# Substitutions in a minibinder against a transglycosylase-like protein

Our target was the soluble lytic murein transglycosylase-like protein from Burkholderiales.

Target sequence: MNRISLIAFSGAIATAAAHAQPALNARPETVHTPNTCLLQAASYHGVNPLILRAIVYHESRDNPNLVLRNTNGTEDLGLAGLNTVHLAELARYGIRREQLLDGCVNMYVAAWHLRKQVSQYGNTWTAVGSYHSKTPVHRDRYAKQIYDVLLAWRAVP

Starting minibinder: MELVITRELEEAMKKFGLSRELLEALLRLAEEKFSPKEAFSPAVTVRDNGVIYEGVIQKDDDGRYWLYVFEVEEDGDDEELKIIAPVELRER

Here is the predicted structure of the unmutated complex.
Amino acid sequence: MNRISLIAFSGAIATAAAHAQPALNARPETVHTPNTCLLQAASYHGVNPLILRAIVYHESRDNPNLVLRNTNGTEDLGLAGLNTVHLAELARYGIRREQLLDGCVNMYVAAWHLRKQVSQYGNTWTAVGSYHSKTPVHRDRYAKQIYDVLLAWRAVP
Amino acid sequence: MELVITRELEEAMKKFGLSRELLEALLRLAEEKFSPKEAFSPAVTVRDNGVIYEGVIQKDDDGRYWLYVFEVEEDGDDEELKIIAPVELRER
């Protein structure tokens, strides 16, 4: 697979929150993508890499080792906050719990999960929200949270 | 759709070495994967002068369309996404 090289930049976006400005009137932003295969995975599964990048930031703040325990006994794991309810399905592909803490594996599984939503709803904010929940109130809240991350990066209009 | 070339875009094009031909190529490819019912496209990729660019089409809340162009660089195992500038699109 051909990989794409970007001119080296900081992944910090702290100033975006302070300046909440439309992308058209702002200087270009650089979004550092952690050691993760993000672009490869997004291309492989045919999903928008900016959406996937925002999910990673929202879910883990770019921490590939994140483990969050949910009240229902499941866990959210790694860069994209992948829930352990998916492990039964992932087992058919040889993917185990500990592999979701590998950044590259996490990104391919996240892109696969997002692709399923896109296949059902199209490239829409409904698909983005459905990455998190099919329940409309939770779905739409999540989509807004992802939109707000992108807005802070000036990656949406 | 067609590109709206603003002064800001022209400045970004000079700064980053972006040709109109590159932006048109990204737009044509992204349009093949975009539907008016959707809010955004997947990424498309064009190599220009040894540099890899990606583009996505995104729709705003007012129904206007934008081409987001970013340069992507691999630094070791990391990837850097440089969002160069949004390009406003106008329907023909």
């Amino acid at each position: 697979m051909n990989r794409i090289s970007l001119i080296a930049f900081s992944g910090a976006i702290a100033t975006a929150a302070a300046h909440a400005q439309p992308a058209l009137n702002a200087r270009p932003e650089t979004v550092h993508t952690p050691n993760t295969c993000l672009l490869q995975a997004a291309s492989y599964h045919g999903v928008n890499p900016l959406i996937l990048r925002a999910i990673v930031y929202h879910e883990s703040r770019d921490n590939p080792n994140l483990v969050l325990r949910n009240t229902n006994g499941t866990e959210d794991l790694g860069l994209a906050g992948l829930n352990t309810v998916h492990l039964a399905e992932l087992a058919r592909y040889g993917i185990r719990r500990e592999q979701l803490l590998d950044g590259c594996v996490n990104m391919y599984v996240a892109a696969w999960h997002l692709r399923k939503q896109v296949s059902q709803y199209g490239n829409t904010w409904t698909a983005v929200g459905s990455y998190h929940s099919k329940t409309p109130v939770h779905r739409d809240r999540y989509a807004k949270q992802i939109y707000d991350v992108l807005l802070a990066w000036r990656a949406v209009p | 759709m067609e590109l709206v070339i603003t002064r800001e875009l022209e400045e970004a094009m000079k700064k980053f070495g972006l040709s109109r031909e590159l932006l048109e190529a990204l737009l044509r490819l992204a349009e093949e994967k975009f539907s008016p019912k959707e809010a955004f496209s997947p990424a498309v990729t064009v190599r220009d002068n040894g540099v890899i660019y990606e583009g996505v089409i995104q729709k705003d809340d007012d129904g206007r369309y934008w081409l987001y162009v970013f340069e992507v660089e691999e630094d070791g195992d990391d990837e850097e996404l440089k969002i160069i500038a949004p390009v406003e699109l106008r329907e023909r």

Every structure here was modeled, and every effect on binding is an estimate untested by experiment.

## 1. A39S+P42M+D61Y

Consider A39S+P42M+D61Y, which greatly worsened predicted binding. Binder A39 had shared a backbone hydrogen bond with target N123, P42 had rested against target V47, and D61 had grazed target Y147. The mutant could not be placed reliably, perhaps because losing proline loosened the contacting loop.

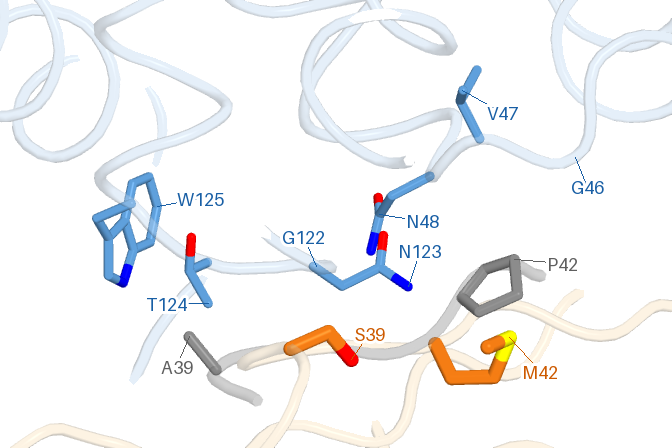
P42M and A39S overlaid on the earlier pose near target V47 and N123, with old side chains gray, new ones orange and target residues blue. Only one of the repeated predictions is pictured each time, with dashes for its possible hydrogen bonds; the text follows the consensus of the predictions, so the two can differ.

## 2. V72K+D78N

Under V72K+D78N, predicted affinity fell sharply. Binder V72 had touched target L39, while D78 had hydrogen-bonded to target H32 and N35. No dependable binding mode remained. Either a charge beside leucine or a weaker partner for histidine might have been responsible.

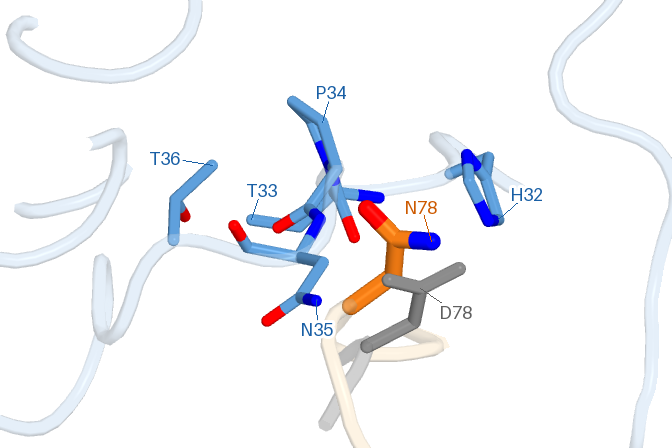
D78N overlaid on the earlier pose near target H32, P34 and N35.

## 3. I83L

Taken on its own, I83L appeared to disfavor modeled binding. Binder I83 had paired backbones with target E29 and leaned against target A155. With leucine, the placement became uncertain, suggesting that beta-branched isoleucine suited this strand better.

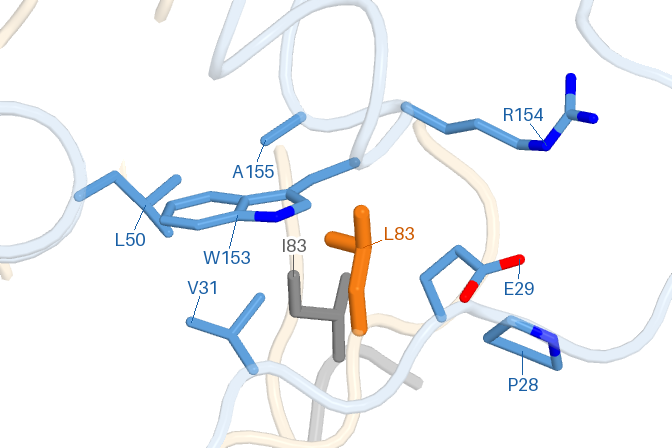
I83L near target E29, W153 and A155.

## 4. E38H+R47Y+V72M

Carrying E38H+R47Y+V72M, the binder was predicted to bind less well than the reference, still our starting design. Binder E38 had hydrogen-bonded to target N123, V72 had met target L39, and R47 had lacked a steady partner. Without a trustworthy complex, we could not assign blame.

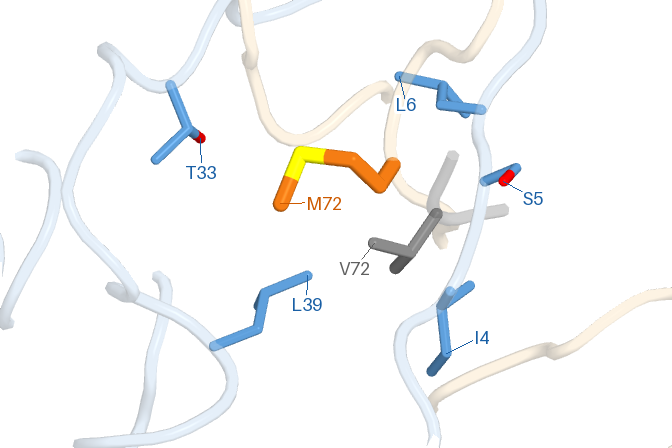
V72M overlaid on the earlier pose near target T33 and L39.

## 5. V72E+E80D

For V72E+E80D, predicted affinity was compromised. Binder E80 had only skimmed target T30 through T33, and the mutant's contacts were unresolved. Every replacement of binder V72 had now fared poorly, hinting that valine suited target L39, although none came alone.

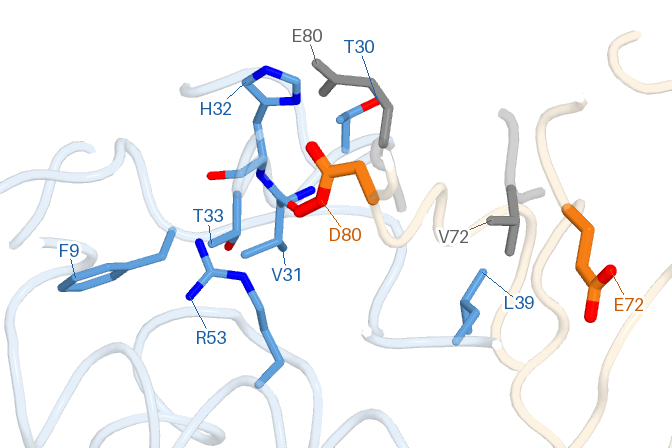
E80D and V72E near target T30, H32 and L39.

## 6. E79A

Consider E79A, which improved predicted binding and gave us a new reference. Alanine kept the backbone pairing with target T33 but gave up glutamate's packing and hydrogen bond with target L39. Lost contacts hardly explained a gain; possibly it helped to remove a charge from beside that hydrophobic residue.

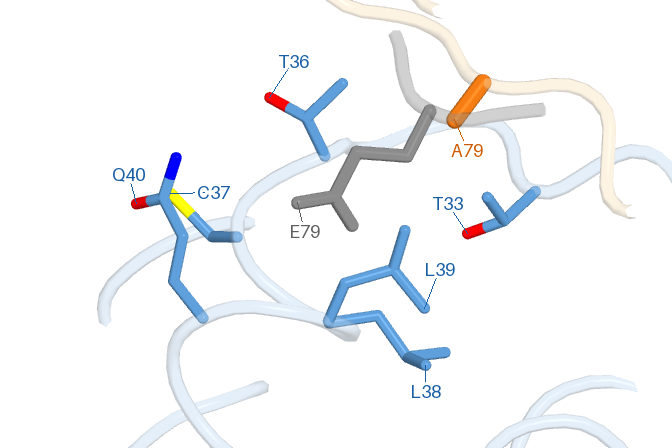
E79A near target T33 and L39.

## 7. A39V+V56F

Under A39V+V56F, computed affinity rose, and both substitutions were carried forward. Binder V39 kept its backbone bond to target N123 and added packing against target T124 and W125. Binder F56 settled against target L50, which valine had scarcely reached. Larger nonpolar side chains probably filled spare room, though neither earned separate credit.

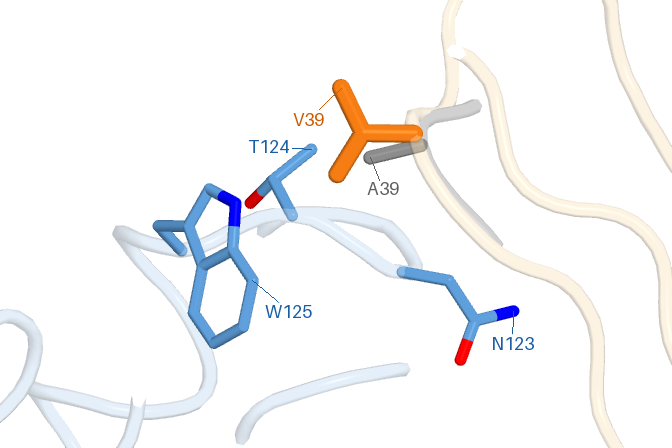
A39V near target N123, T124 and W125.

## 8. L81E

By itself, L81E appeared to disfavor modeled binding strongly. Binder L81 had paired backbones with target V31 and nestled against target V31 and L39. The mutant found no convincing placement, plausibly because burying a carboxylate in that greasy patch was costly.

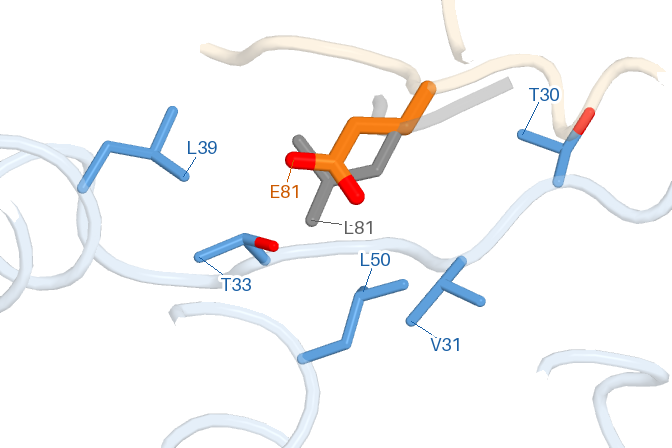
L81E overlaid on the earlier pose near target V31 and L39.

## 9. F40I+Y68I

Carrying F40I+Y68I, the binder fell far below the reference in predicted binding. Binder F40 had lain among target N48, I51, N123, T124 and V128. Binder Y68 had covered target A155 through P157 and hydrogen-bonded to the backbone of V156 there. The new complex was unreliable; isoleucine presumably lacked the reach of one or both rings.

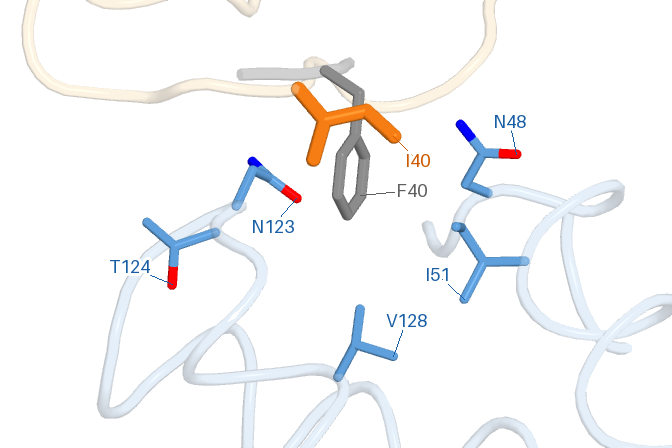
F40I near target N48, I51 and V128.

## 10. I52K

For I52K, predicted affinity was greatly improved, and this mutant became the reference. Neither residue made steady contact with the target, so the interface offered no explanation. Lysine may simply have suited the binder's own surface better.

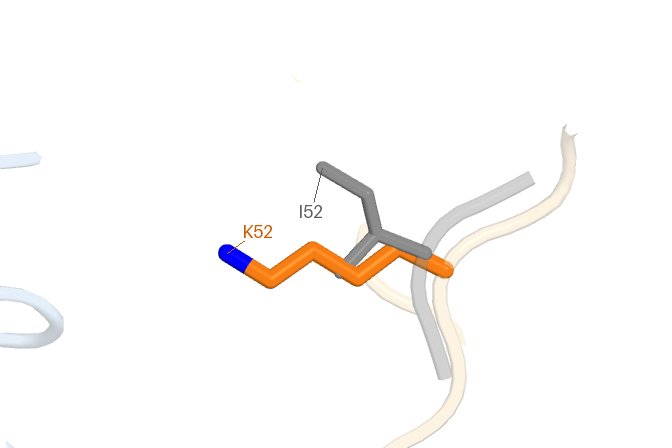
I52K, with no target residue close enough to draw.

## 11. E38D

Consider E38D, which left predicted binding about the same and was not kept. The shorter acid retained packing against target N123 and a hydrogen bond to its backbone. It lost the other N123 bond and the contact with target G122, both apparently dispensable.

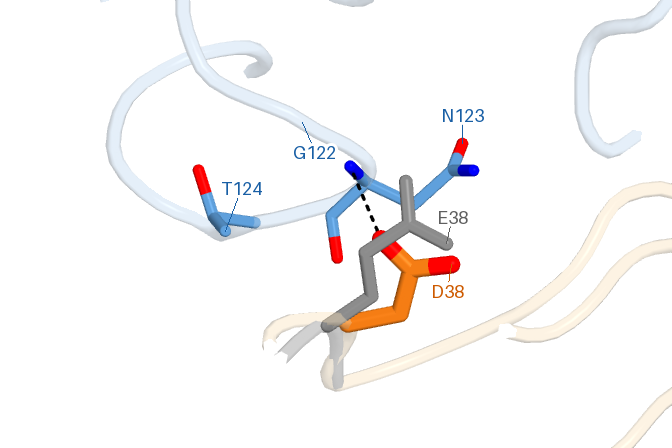
E38D near target G122, N123 and T124.

## 12. F16L+D60F

Under F16L+D60F, expected affinity dropped steeply. Binder F16 had contacted target N25 and P28, and D60 had touched target P157. No credible arrangement emerged, so we could not separate losing one ring from introducing another.

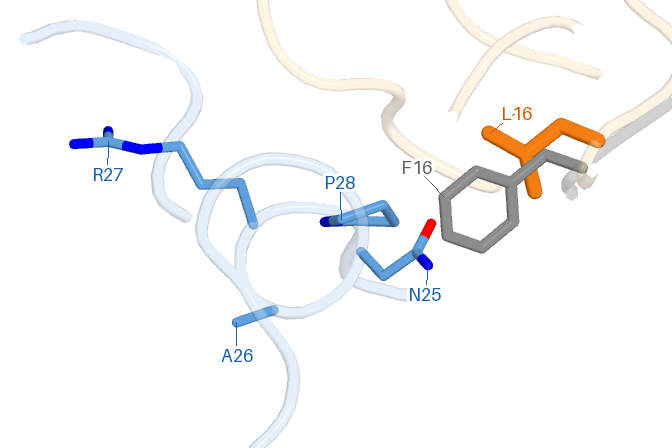
F16L near target N25 and P28.

## 13. A12L

Taken alone, A12L appeared neutral for predicted binding, and the reference stood. Alanine had packed against target L24, whereas leucine merely brushed it. Extra bulk bought no extra contact.

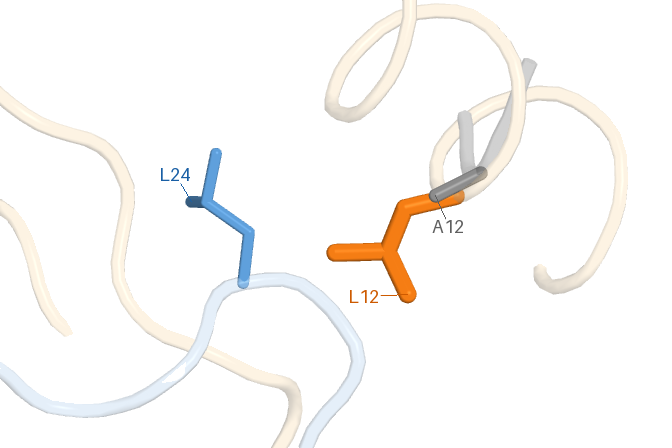
A12L near target L24.

## 14. Q58M

Carrying Q58M, the binder was severely impaired in modeled binding relative to the reference. Glutamine had hydrogen-bonded to the backbone of target A155 and touched target V156. Methionine lost that bond while contacting target V156 and P157. Perhaps this flexible side chain packed too loosely to compensate.

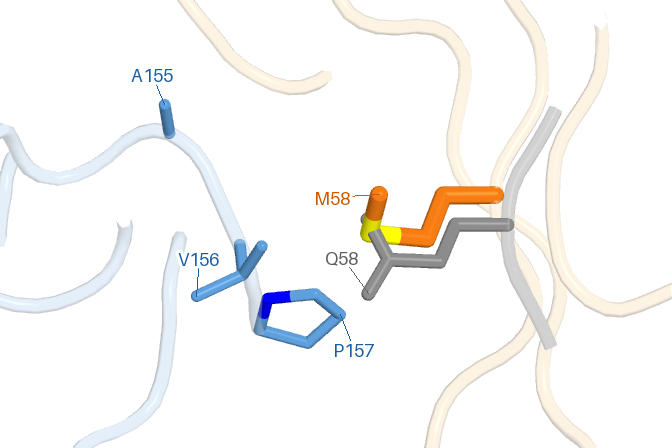
Q58M near target A155, V156 and P157.

## 15. Q58W

For Q58W, computed affinity was badly compromised. Tryptophan reached target W125, V156 and P157, but the bond to target A155 disappeared, and binder D60 lost target P157. The large ring may have crowded its neighbors.

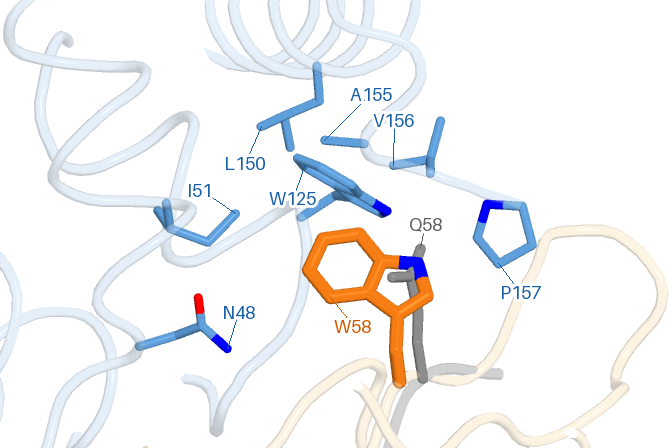
Q58W near target W125, V156 and P157.

## 16. A43H

Consider A43H, which made predicted binding much worse. Histidine kept alanine's contact with target P49 and added a hydrogen bond to the backbone of target V47. However, binder F40 lost target N48 and V128, and binder S41 lost its bond to target N48. Accommodating histidine seemingly displaced the loop.

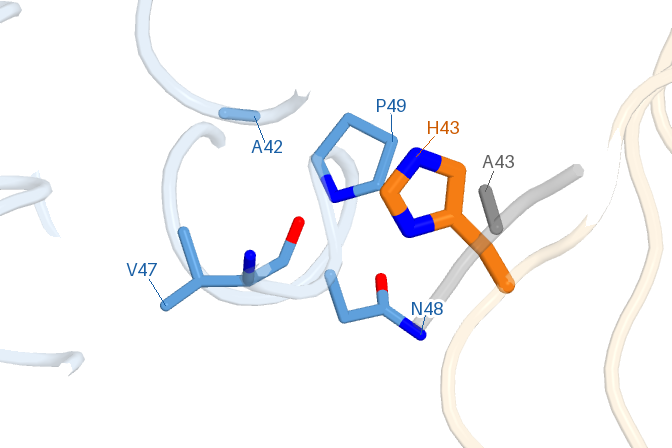
A43H near target V47, N48 and P49.

## 17. E54P+R64N+A85I

Under E54P+R64N+A85I, modeled affinity moved far downward. Binder position 54 lost its faint contact with target P49, position 85 lost target L24, and position 64 remained without a steady partner. Binder Q58 and Y68 also lost their hydrogen bonds to the target backbone. Proline might have distorted its strand, but its effect was not isolated.

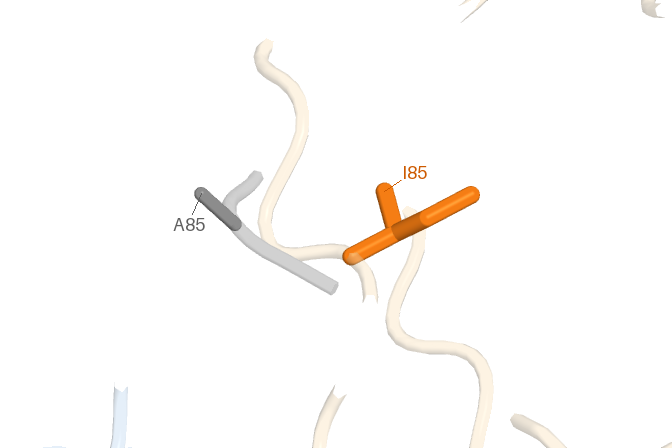
A85I, with the old binder overlaid on the new pose and no target residue close enough to draw.

## 18. E38D+R47E+Q58I

Taken together, E38D+R47E+Q58I appeared to favor predicted binding, and all three were kept. Binder D38 held target N123 as it had in the neutral single mutant, and position 47 still made no steady contact. Binder I58 gave up the bond to target A155 and packed against target V156 and P157. Meanwhile, target W125 traded binder V39 for F40.

So the A155 bond was not essential. Compact isoleucine may have fitted where methionine and tryptophan had not, but the charge reversal at binder position 47 could also have supplied the gain.

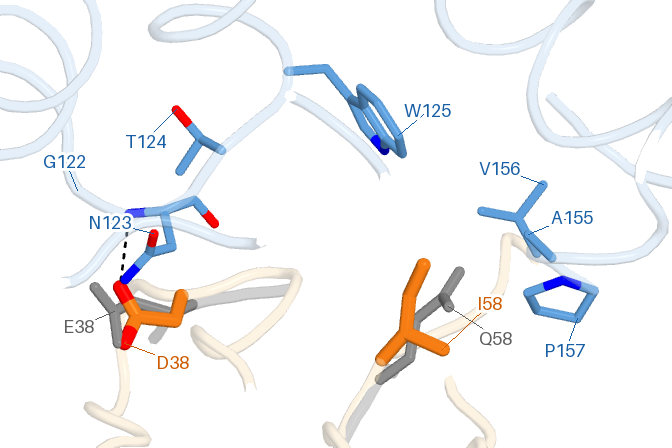
E38D and Q58I near target N123, V156 and P157.

## What the predictions favored

That mutant was our best overall, with far better predicted binding than the start. It carried E38D+A39V+R47E+I52K+V56F+Q58I+E79A.

Final sequence: MELVITRELEEAMKKFGLSRELLEALLRLAEEKFSPKDVFSPAVTVEDNGVKYEGFIIKDDDGRYWLYVFEVEEDGDDAELKIIAPVELRER

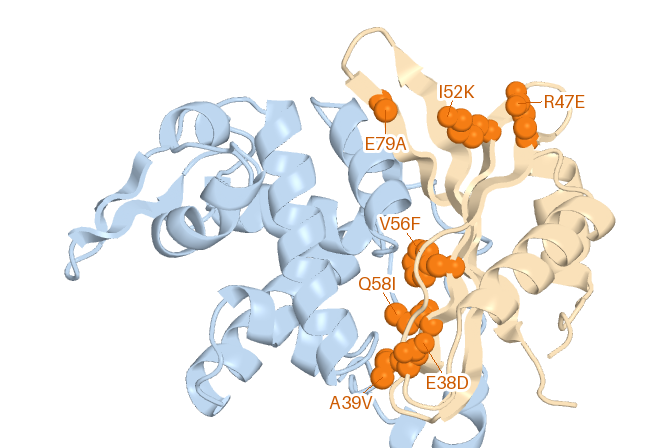
The final complex, with the target pale blue, the binder pale orange and side chains that differ from the start as orange spheres.

What, then, did this target want? First, the predictions favored a binder strand pairing its backbone with target E29, V31 and T33, using beta-branched I83, hydrophobic L81 and small A79. Beside it, binder D78 hydrogen-bonded to target H32.

Second, they favored a snug binder loop, with an acid at 38 and nonpolar V39 against target N123 and T124, aromatic F40 reaching target I51 and V128, and small A43 against target P49.

Third, they favored nonpolar cover, with binder F56 on target L50, and binder I58 and Y68 on target V156 and P157. Support for these, as for binder V39, F40 and D78, came from contacts and combined substitutions. Away from the interface, lysine was strongly preferred over isoleucine at binder position 52.

The predictions argued against glutamate at binder position 81, leucine at 83, histidine at 43, and methionine or tryptophan at 58. Above all, they disfavored gaining a contact at the expense of the packing and hydrogen bonds around it.